Side-chain recognition between a minibinder and NATD1

The target was protein NATD1 from teleost fish, with the sequence: ETARIKTMRPSSLVTSPPDSRPAVVMAQAAQMNVLDINTPLRVEHDKKRRQFNIRLNGSHDRAVLLYEYVGKKTVDLQHTEVPEAYRGREIAKHLAKAAMDFVVEEDLKAHLTCWYIQKYVKENPHPHYLEHILH

The starting design was a helical minibinder of 92 residues: PIDYEAVLRSPAFFRRELPRIARRAEREGISLEDAIMRFIPALFSRRRLDAWLRSQGIPLDFDNERDIKIFIRHKQRFKRRMIRRFEEAIAQ

Backbone model:
């Protein structure tokens, strides 16, 4: 919550050319808050740490989704964190999609502890996701 | 097994663990909050929390879906309490 936000580092905003005006600075900040539009977000799945993550903007900032096995074929999708400076639902959406695709691909049951993933599935009620949810 | 209630009653535990978690956060280049959120699940491995629950008279069958839900509820309750204790320690 609040404590989770305190240590978020400001991104380096501008390496850009000499004519930076307020509007250009704001546009560059928007670019920095969501990885370069022309570069696809890369969701890494660290199976040892049981997390999905996206490295943001050349800093050590990461968006993460944490899960844990609670049975041989059952996972608990526990927590999604996007640094405040990078809050767009598009980043968390990529994490949620990767997690649900993993659940389907591995034929797992998933408990949705994280409110964002609950919301994501409600907004994307694909039958193959729904049949893998533990209620 | 870990006595989760004893841990939760010990402010000293949280004051002692915070500097260690902070050093890990620095080494890995992540925020303190993220490091805390990764530390807490390590305390609640299925084996550890299951052992605790069994010691409290709550044996669970992890092939039974209802029992998995019960386990998750206990884990979530302890997780929320652990987070609150760390927040209190940070404020101190």
């Amino acid at each position: 919550e609040t404590a989770r936000i305190k240590t978020m580092r400001p991104s380096s905003l501008v390496t850009s050319p000499p004519d930076s005006r307020p509007a250009v600075v704001m546009a560059q900040a928007a670019q920095m808050n969501v990885l370069d539009i022309n570069t696809p977000l890369r969701v890494e799945h660290d199976k040892k740490r049981r997390q999905f993550n996206i490295r943001l903007n050349g800093s050590h900032d990461r968006a993460v989704l944490l899960y844990e096995y609670v049975g041989k074929k059952t996972v608990d999708l526990q927590h999604t964190e996007v640094p405040e400076a990078y809050r767009g639902r598009e980043i968390a959406k990529h994490l949620a999609k990767a997690a649900m695709d993993f659940v389907v691909e591995e034929d797992l049951k998933a408990h949705l502890t994280c409110w964002y993933i609950q919301k994501y599935v409600k907004e994307n009620p694909h039958p193959h996701y729904l049949e893998h949810i533990l209620h | 097994p870990i006595d989760y209630e004893a841990v939760l009653r010990s402010p000293a535990f949280f004051r002692r663990e915070l500097p260690r978690i902070a050093r890990r956060a620095e080494r890995e280049g992540i925020s303190l909050e993220d490091a805390i959120m990764r530390f807490i699940p390590a305390l609640f491995s299925r084996r550890r929390l299951d052992a605790w629950l069994r010691s409290q008279g709550i044996p669970l069958d992890f092939d039974n879906e209802r029992d998995i839900k019960i386990f998750i509820r206990h884990k979530q309750r302890f997780k929320r309490r652990m987070i609150r204790r760390f927040e209190e320690a940070i404020a101190q």

The site lay mainly on the target's β-strands and the loops beside them. From the binder's fifth helix, Ile68, Phe71 and Ile72 gathered around target Val70, with Ile68 also reaching target Thr74 and Ile72 target His111. On the same helix, Glu65 and Lys69 lay against the target's C-terminal end, and Gln76 formed a hydrogen bond with target Thr113. The binder's third helix placed Met37 against target His79 and Asp34 against target Glu81. All structures and binding outcomes described here were computed, and none was measured in an experiment.

The first design, p.Arg38Ala, was predicted to impair binding relative to the starting sequence, which served as the baseline until a variant ranked above it. Arg38, in the binder's third helix, had only grazed target Val64 and Leu66, yet with alanine there the binder could not be placed reliably on the target. Such light contacts did not explain the loss, and the arginine was kept.

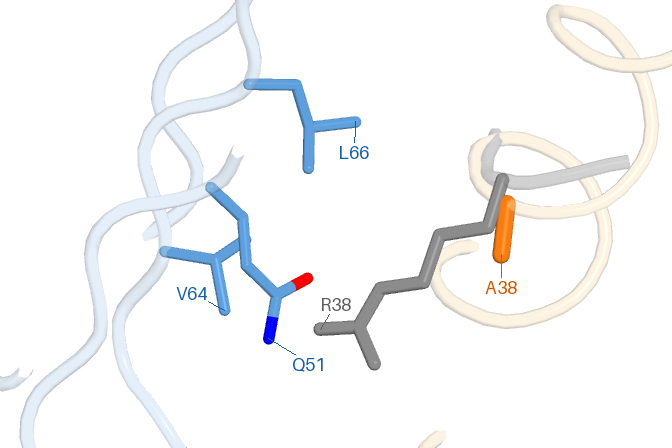
The p.Arg38Ala variant laid onto the baseline pose, with the old side chain in gray, the new one in orange and target Gln51, Val64 and Leu66 in blue. Throughout, dashed lines are the polar contacts of just the one model drawn; some don't hold up in repeat predictions, and the text doesn't count them.

With p.Gly29Gln, in a binder loop, predicted affinity was essentially unchanged. The glycine had been in marginal contact with target His60, and the glutamine formed a hydrogen bond to it. The pose shifted, bringing binder Glu33 against target Ile5 and taking binder Ile72 off target Val70. These gains and losses may have cancelled, and the mutation was not carried forward.

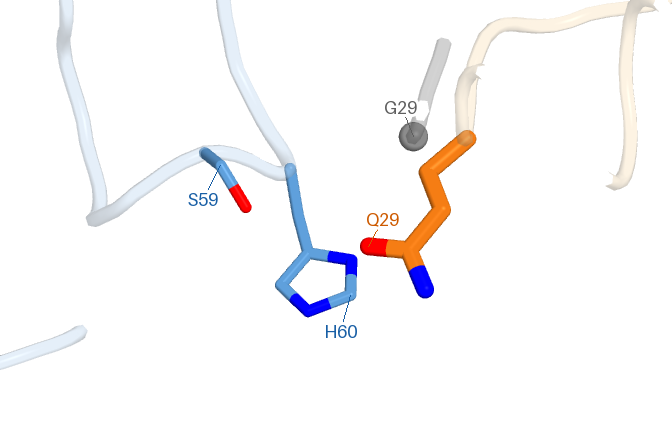
The site of p.Gly29Gln, with target Ser59 and His60.

Predicted affinity decreased with p.Glu65Trp, in the fifth helix. The glutamate had rested against target Leu134, whereas the tryptophan design had no dependable pose. A neighbouring leucine might seem to invite a hydrophobic partner, but the indole may have been too bulky, or the carboxylate may have been missed. The baseline stood.

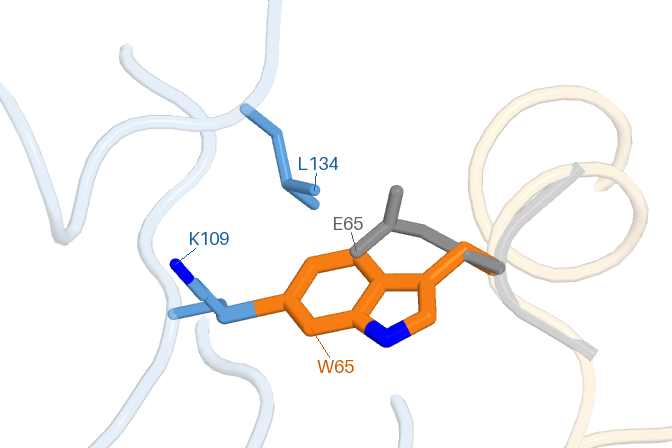
The mutation p.Glu65Trp, shown with target Lys109 and Leu134.

The charge reversal p.Asp34Arg, in the third helix, left predicted binding about the same. The aspartate had lain against target Glu81, putting like charges close together. Arginine preserved the packing and formed a salt bridge with that glutamate as the pose adjusted. The better pairing may have been offset by the cost of desolvating and ordering a long side chain, and it was not adopted.

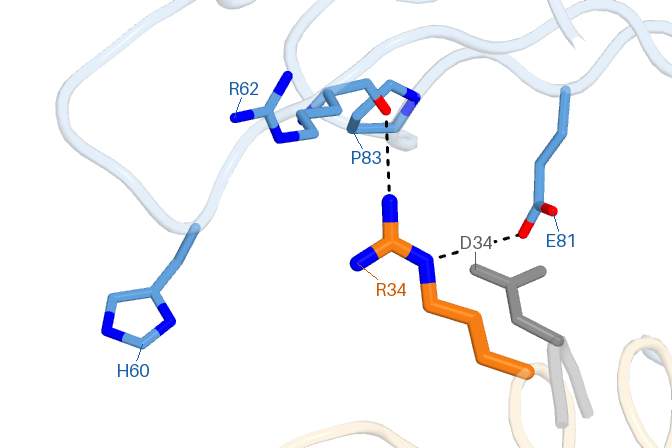
A view of p.Asp34Arg with target His60, Arg62, Glu81 and Pro83.

Another charge reversal, p.Glu65Arg, gave a predicted loss. The glutamate's contact with target Leu134 gave way to a complex too uncertain to interpret. Like tryptophan, arginine both enlarged the side chain and removed its negative charge, so the effects of size and charge could not be separated. Glu65 stayed in the binder.

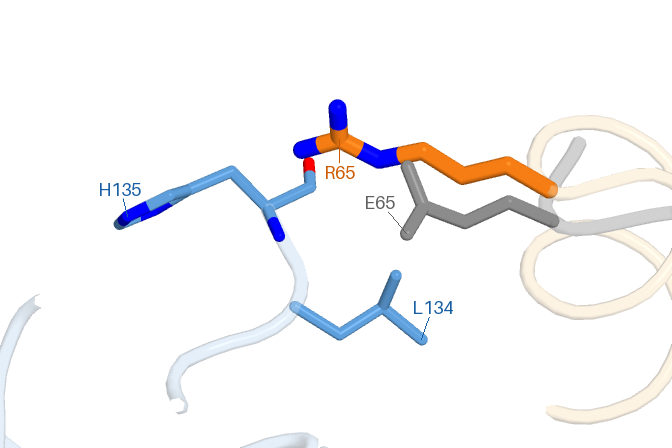
The p.Glu65Arg variant superposed on the baseline pose, with target Leu134 and His135.

The design bearing p.Leu32Pro was predicted to bind about as well as the baseline. Neither residue at this third-helix position made lasting contact with the target. The binder did move, and its Lys75 gained a salt bridge to target Asp76, but with no net benefit the proline was set aside.

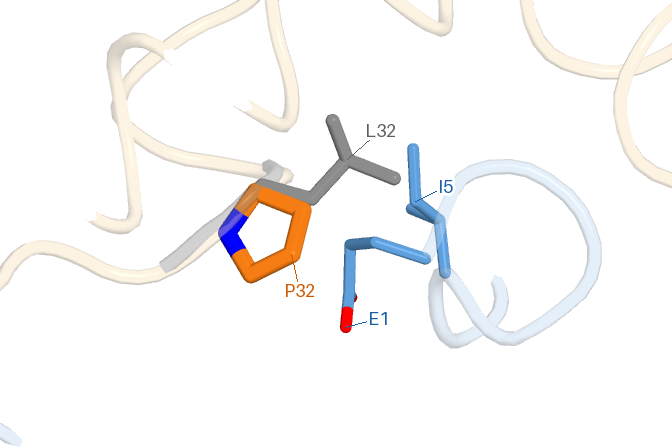
The site of p.Leu32Pro, with the previous binder laid onto the new pose and target Glu1 and Ile5 drawn.

In the fifth helix, p.Gln76Arg was predicted to impair binding. The glutamine had been hydrogen-bonded to target Thr113, and with arginine no trustworthy arrangement of the complex emerged. A neutral amide can either donate to or accept from a threonine hydroxyl, whereas the longer, charged arginine side chain can only donate and perhaps fitted this spot less well. Glutamine was retained.

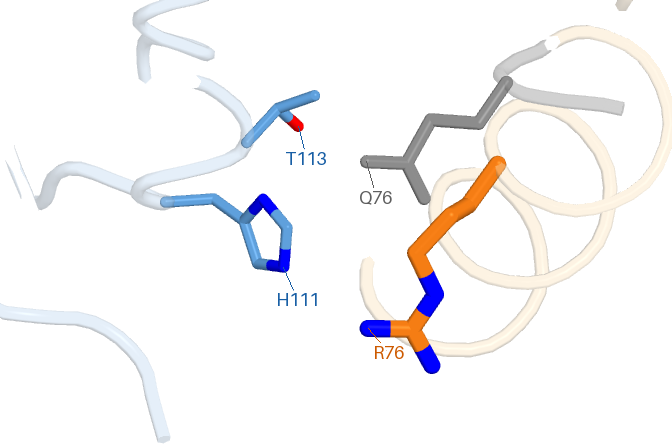
The mutation p.Gln76Arg, with target His111 and Thr113.

The loop mutation p.Ile30Arg was predicted to improve binding. Isoleucine had found no regular partner on the target, but arginine reached target Glu81 and formed a salt bridge. In the shifted pose, binder Glu33 also settled against target Leu13, and binder Arg46 gained a backbone hydrogen bond with target Glu68. Since a bridge to the same Glu81 from binder position 34 had been neutral, the benefit probably depended on where the charge was placed or on the accompanying contacts. This design became the baseline.

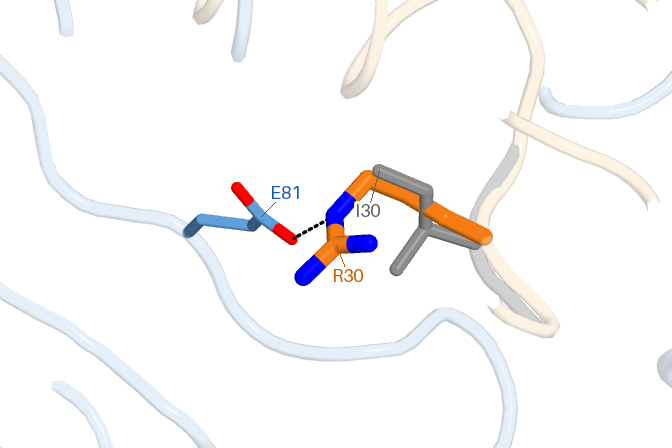
The site of p.Ile30Arg and target Glu81, with the previous binder laid onto the new pose.

On that background, predicted affinity was lower with p.Glu65Asp. Aspartate still touched target Leu134, as glutamate had, and carried the same charge on a chain shorter by one methylene group. Negative charge alone therefore seemed insufficient at this position, and the reach of the side chain probably mattered. The mutation was dropped.

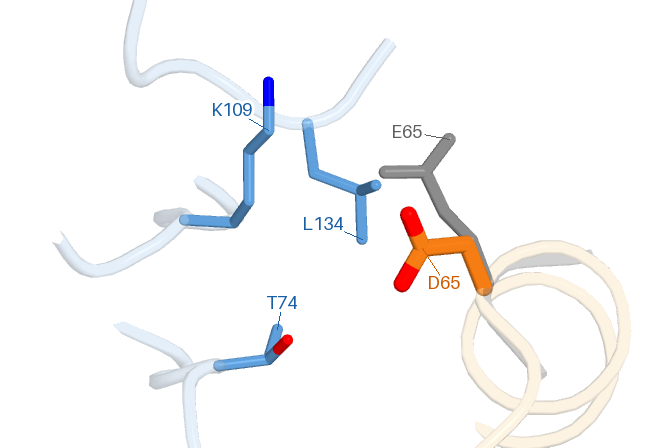
A view of p.Glu65Asp with target Thr74, Lys109 and Leu134.

At the same position, p.Glu65Lys brought a predicted loss and was also dropped. Lysine maintained the contact with target Leu134, so that contact did not account for the difference. Taken with the tryptophan, arginine and aspartate designs, the result suggested a preference for glutamate's particular combination of length and charge.

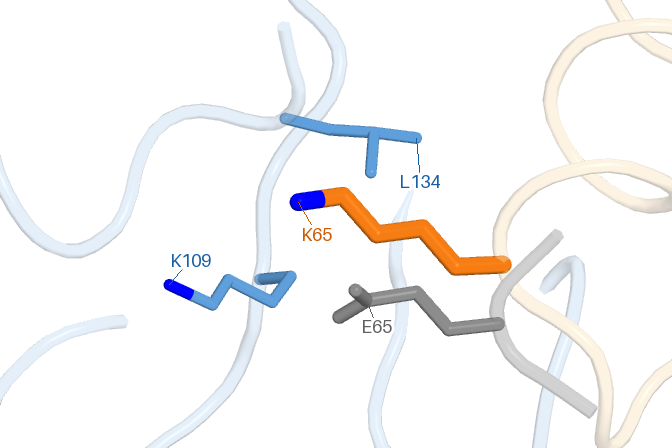
The mutation p.Glu65Lys, with target Lys109 and Leu134.

With p.Met37Gln, in the third helix, predicted affinity decreased. Both side chains lay against target His79, but in the glutamine design binder Phe71 lost its contact with target Val70. Methionine offers a flexible, nonpolar surface to a histidine ring, and an amide of similar size was probably more costly to withdraw from water. The baseline kept its methionine.

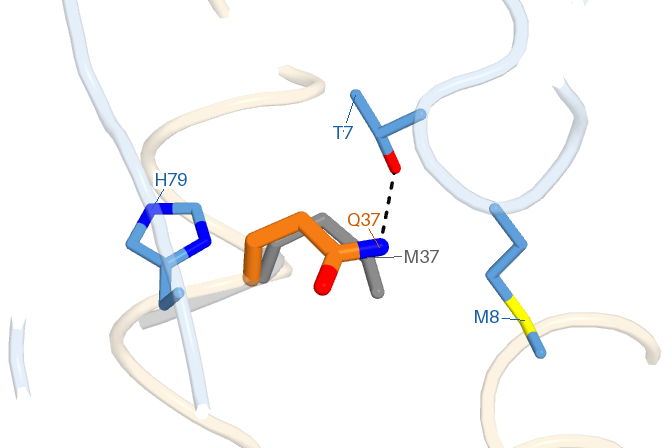
The site of p.Met37Gln, with the previous binder superposed on the new pose and target Thr7, Met8 and His79 drawn.

The design carrying p.Glu33Leu, in the same helix, had lower predicted affinity than the baseline. Glutamate had leaned on target Leu13, whereas leucine met target Ile5 instead. The binder shifted, and the backbone hydrogen bond between its Arg46 and target Glu68 disappeared. The new hydrophobic contact apparently did not repay the loss of interactions that had arrived with binder Arg30, and the design was discarded.

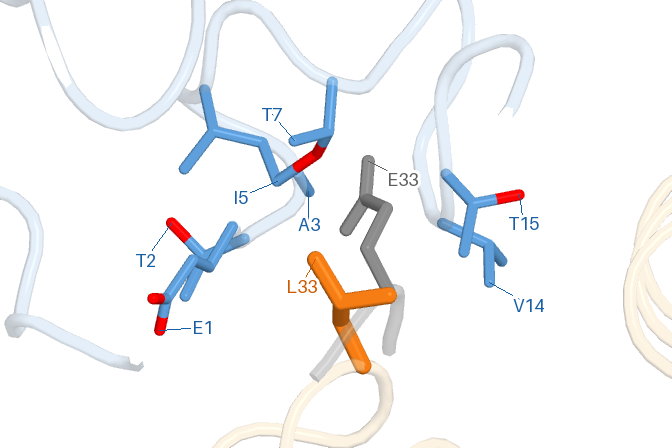
A view of p.Glu33Leu with target residues including Ile5, Thr7, Val14 and Thr15.

Near the binder's C terminus, p.Ile90Met made no appreciable difference to predicted binding. Isoleucine had nestled against target Leu13 and Val14, while methionine, in a shifted pose, only brushed Leu13. Close packing from this end of the fifth helix thus appeared dispensable. The baseline was unchanged.

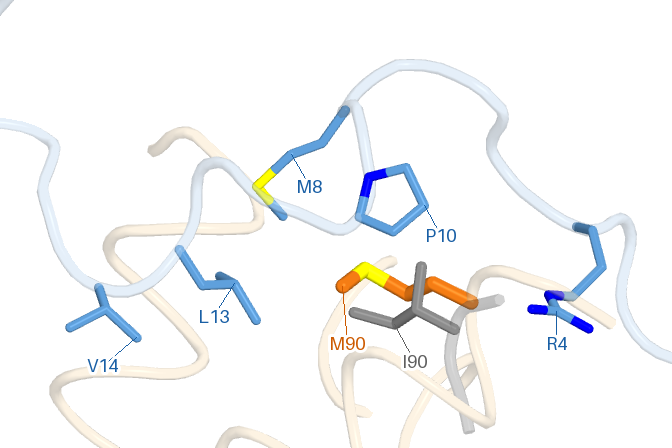
The mutation p.Ile90Met, with target Arg4, Met8, Pro10, Leu13 and Val14.

In the second helix, p.Glu26Leu was neutral for predicted affinity. Neither glutamate nor leucine engaged the target consistently, which probably explained why so different a side chain was tolerated. The pose moved and binder Glu33 parted from target Leu13 without evident cost, suggesting that this contact alone had not decided the result at position 33. The mutation was not kept.

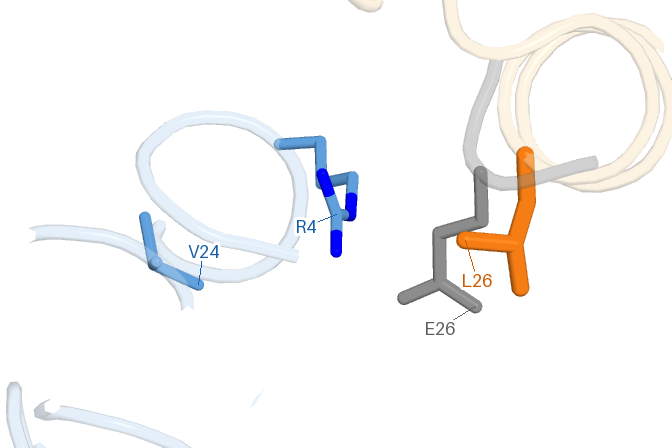
The site of p.Glu26Leu, with target Arg4 and Val24.

The truncation p.Lys69Ala, in the fifth helix, produced a large predicted gain. Lysine had lain against target Leu134, whereas alanine made only glancing contact with target His111. As the binder resettled, its Ile72 came against target Asp76 and its Met37 left target His79. Removing a long, charged side chain may have let the helix seat better on the strands, although the contacts alone did not explain the size of the effect. This design, with both Arg30 and Ala69, became the baseline.

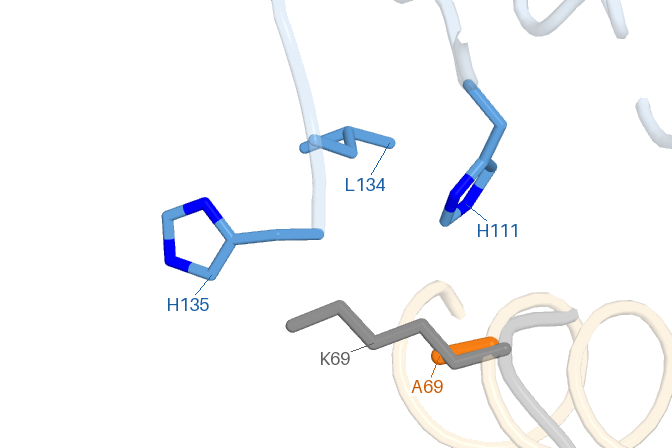
A view of p.Lys69Ala with target His111, Leu134 and His135.

Predicted affinity held roughly level with p.Phe71His. The phenylalanine, also in the fifth helix, had touched target Val70, and after a shift in pose the more polar histidine had no persistent partner. The phenyl ring seemed to add little, perhaps because binder Ile68 and Ile72 were placed to cover the same valine. Phenylalanine remained in the baseline.

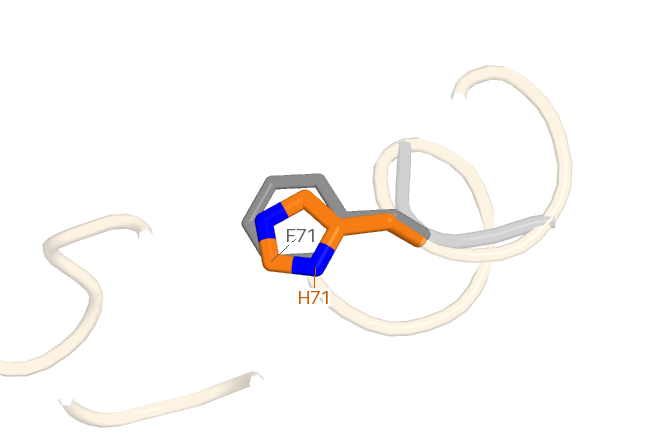
The site of p.Phe71His, with the previous binder laid onto the new pose and no target residue near enough to draw.

The conservative mutation p.Lys75Arg increased predicted affinity. In the baseline, this fifth-helix lysine already formed salt bridges with target Glu68 and Asp76, and arginine kept both partners. Its broad guanidinium group may have spanned the carboxylates with better geometry. The pose shifted as well: binder Met37 returned to target His79 and binder Ile83 met target Leu13 and Val14, while binder Phe71 left target Val70. The mutation joined Arg30 and Ala69 in the baseline.

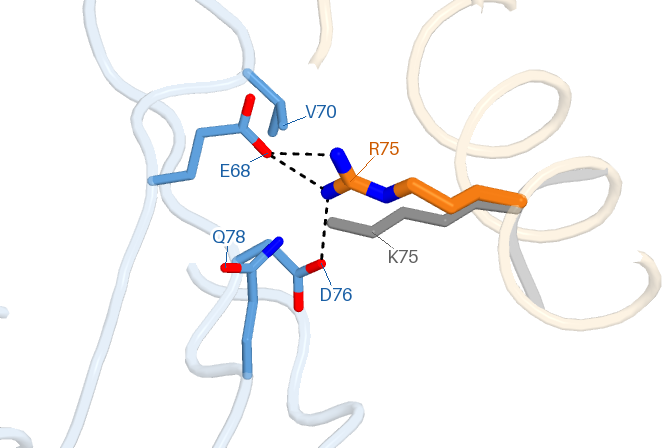
The mutation p.Lys75Arg, with the previous binder superposed on the new pose and target Glu68, Val70, Asp76 and Gln78 drawn.

At the neighbouring position, p.Gln76Lys was predicted to impair binding. Glutamine was by now packed against target Thr113, and lysine did the same, but the binder moved and its Ile83 lost hold of target Leu13 and Val14. Together with the earlier arginine design, this suggested that a long, positive side chain suited the position less well than a neutral amide. The mutation was rejected.

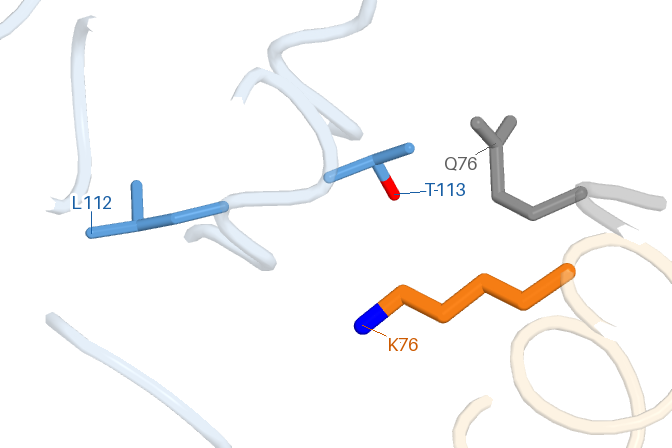
A view of p.Gln76Lys with target Leu112 and Thr113.

With p.Ile72Tyr, predicted affinity decreased sharply. The isoleucine had sat among target Val70, Asp76 and His111. Tyrosine touched the same residues and added a hydrogen bond to Asp76, but the binder adopted a different pose. The large ring probably could not fit in the space of the compact isoleucine without displacing the fifth helix, at a cost the hydrogen bond did not recover. Isoleucine was retained.

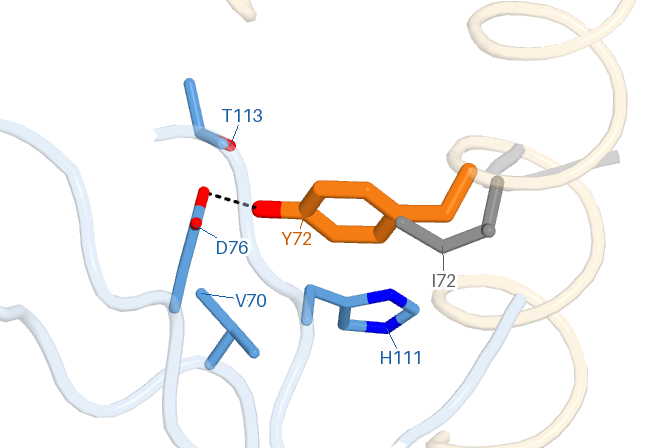
The site of p.Ile72Tyr, with the previous binder laid onto the new pose and target Val70, Asp76, His111 and Thr113 drawn.

The best design overall was p.Ile30Arg/p.Lys69Ala/p.Lys75Arg, which had a confidently modelled interface and much higher predicted affinity than the starting design. Its sequence was: PIDYEAVLRSPAFFRRELPRIARRAEREGRSLEDAIMRFIPALFSRRRLDAWLRSQGIPLDFDNERDIAIFIRHRQRFKRRMIRRFEEAIAQ

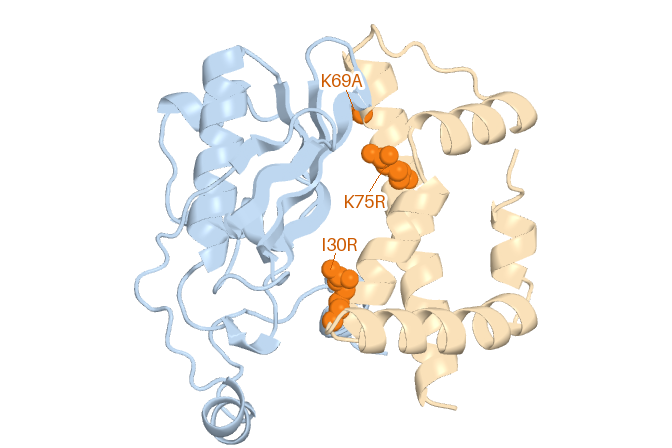
The whole final complex, with the target in pale blue, the binder in pale orange and the side chains that differ from the start as orange spheres.

The predictions favoured a binder that laid its fifth helix on the target's strands, with compact hydrophobic side chains at the centre. Binder Ile68 covered target Val70 and Thr74, and binder Ile72 fitted among target Val70, Asp76 and His111. Beside them, alanine was strongly preferred to lysine at position 69. The same helix did best with glutamate at 65 against target Leu134, arginine at 75 bridging target Glu68 and Asp76, and neutral glutamine at 76 against target Thr113.

Beyond that helix, the predictions favoured arginines at binder positions 30 and 38, both paired with target Glu81 in the final model, and nonpolar methionine at 37 against target Val14 and His79. Binder Glu33, Ile36, Ile83 and Glu87 gathered around target Leu13, although of these only position 33 was varied. The changes to avoid in the binder, by these predictions, were a bulky tyrosine at 72, positive charge at 76, glutamine at 37, leucine at 33, alanine at 38 and any of the tested replacements for Glu65. An added hydrogen bond or salt bridge did not by itself ensure a predicted gain, and its value appeared to depend on how the rest of the binder settled around it.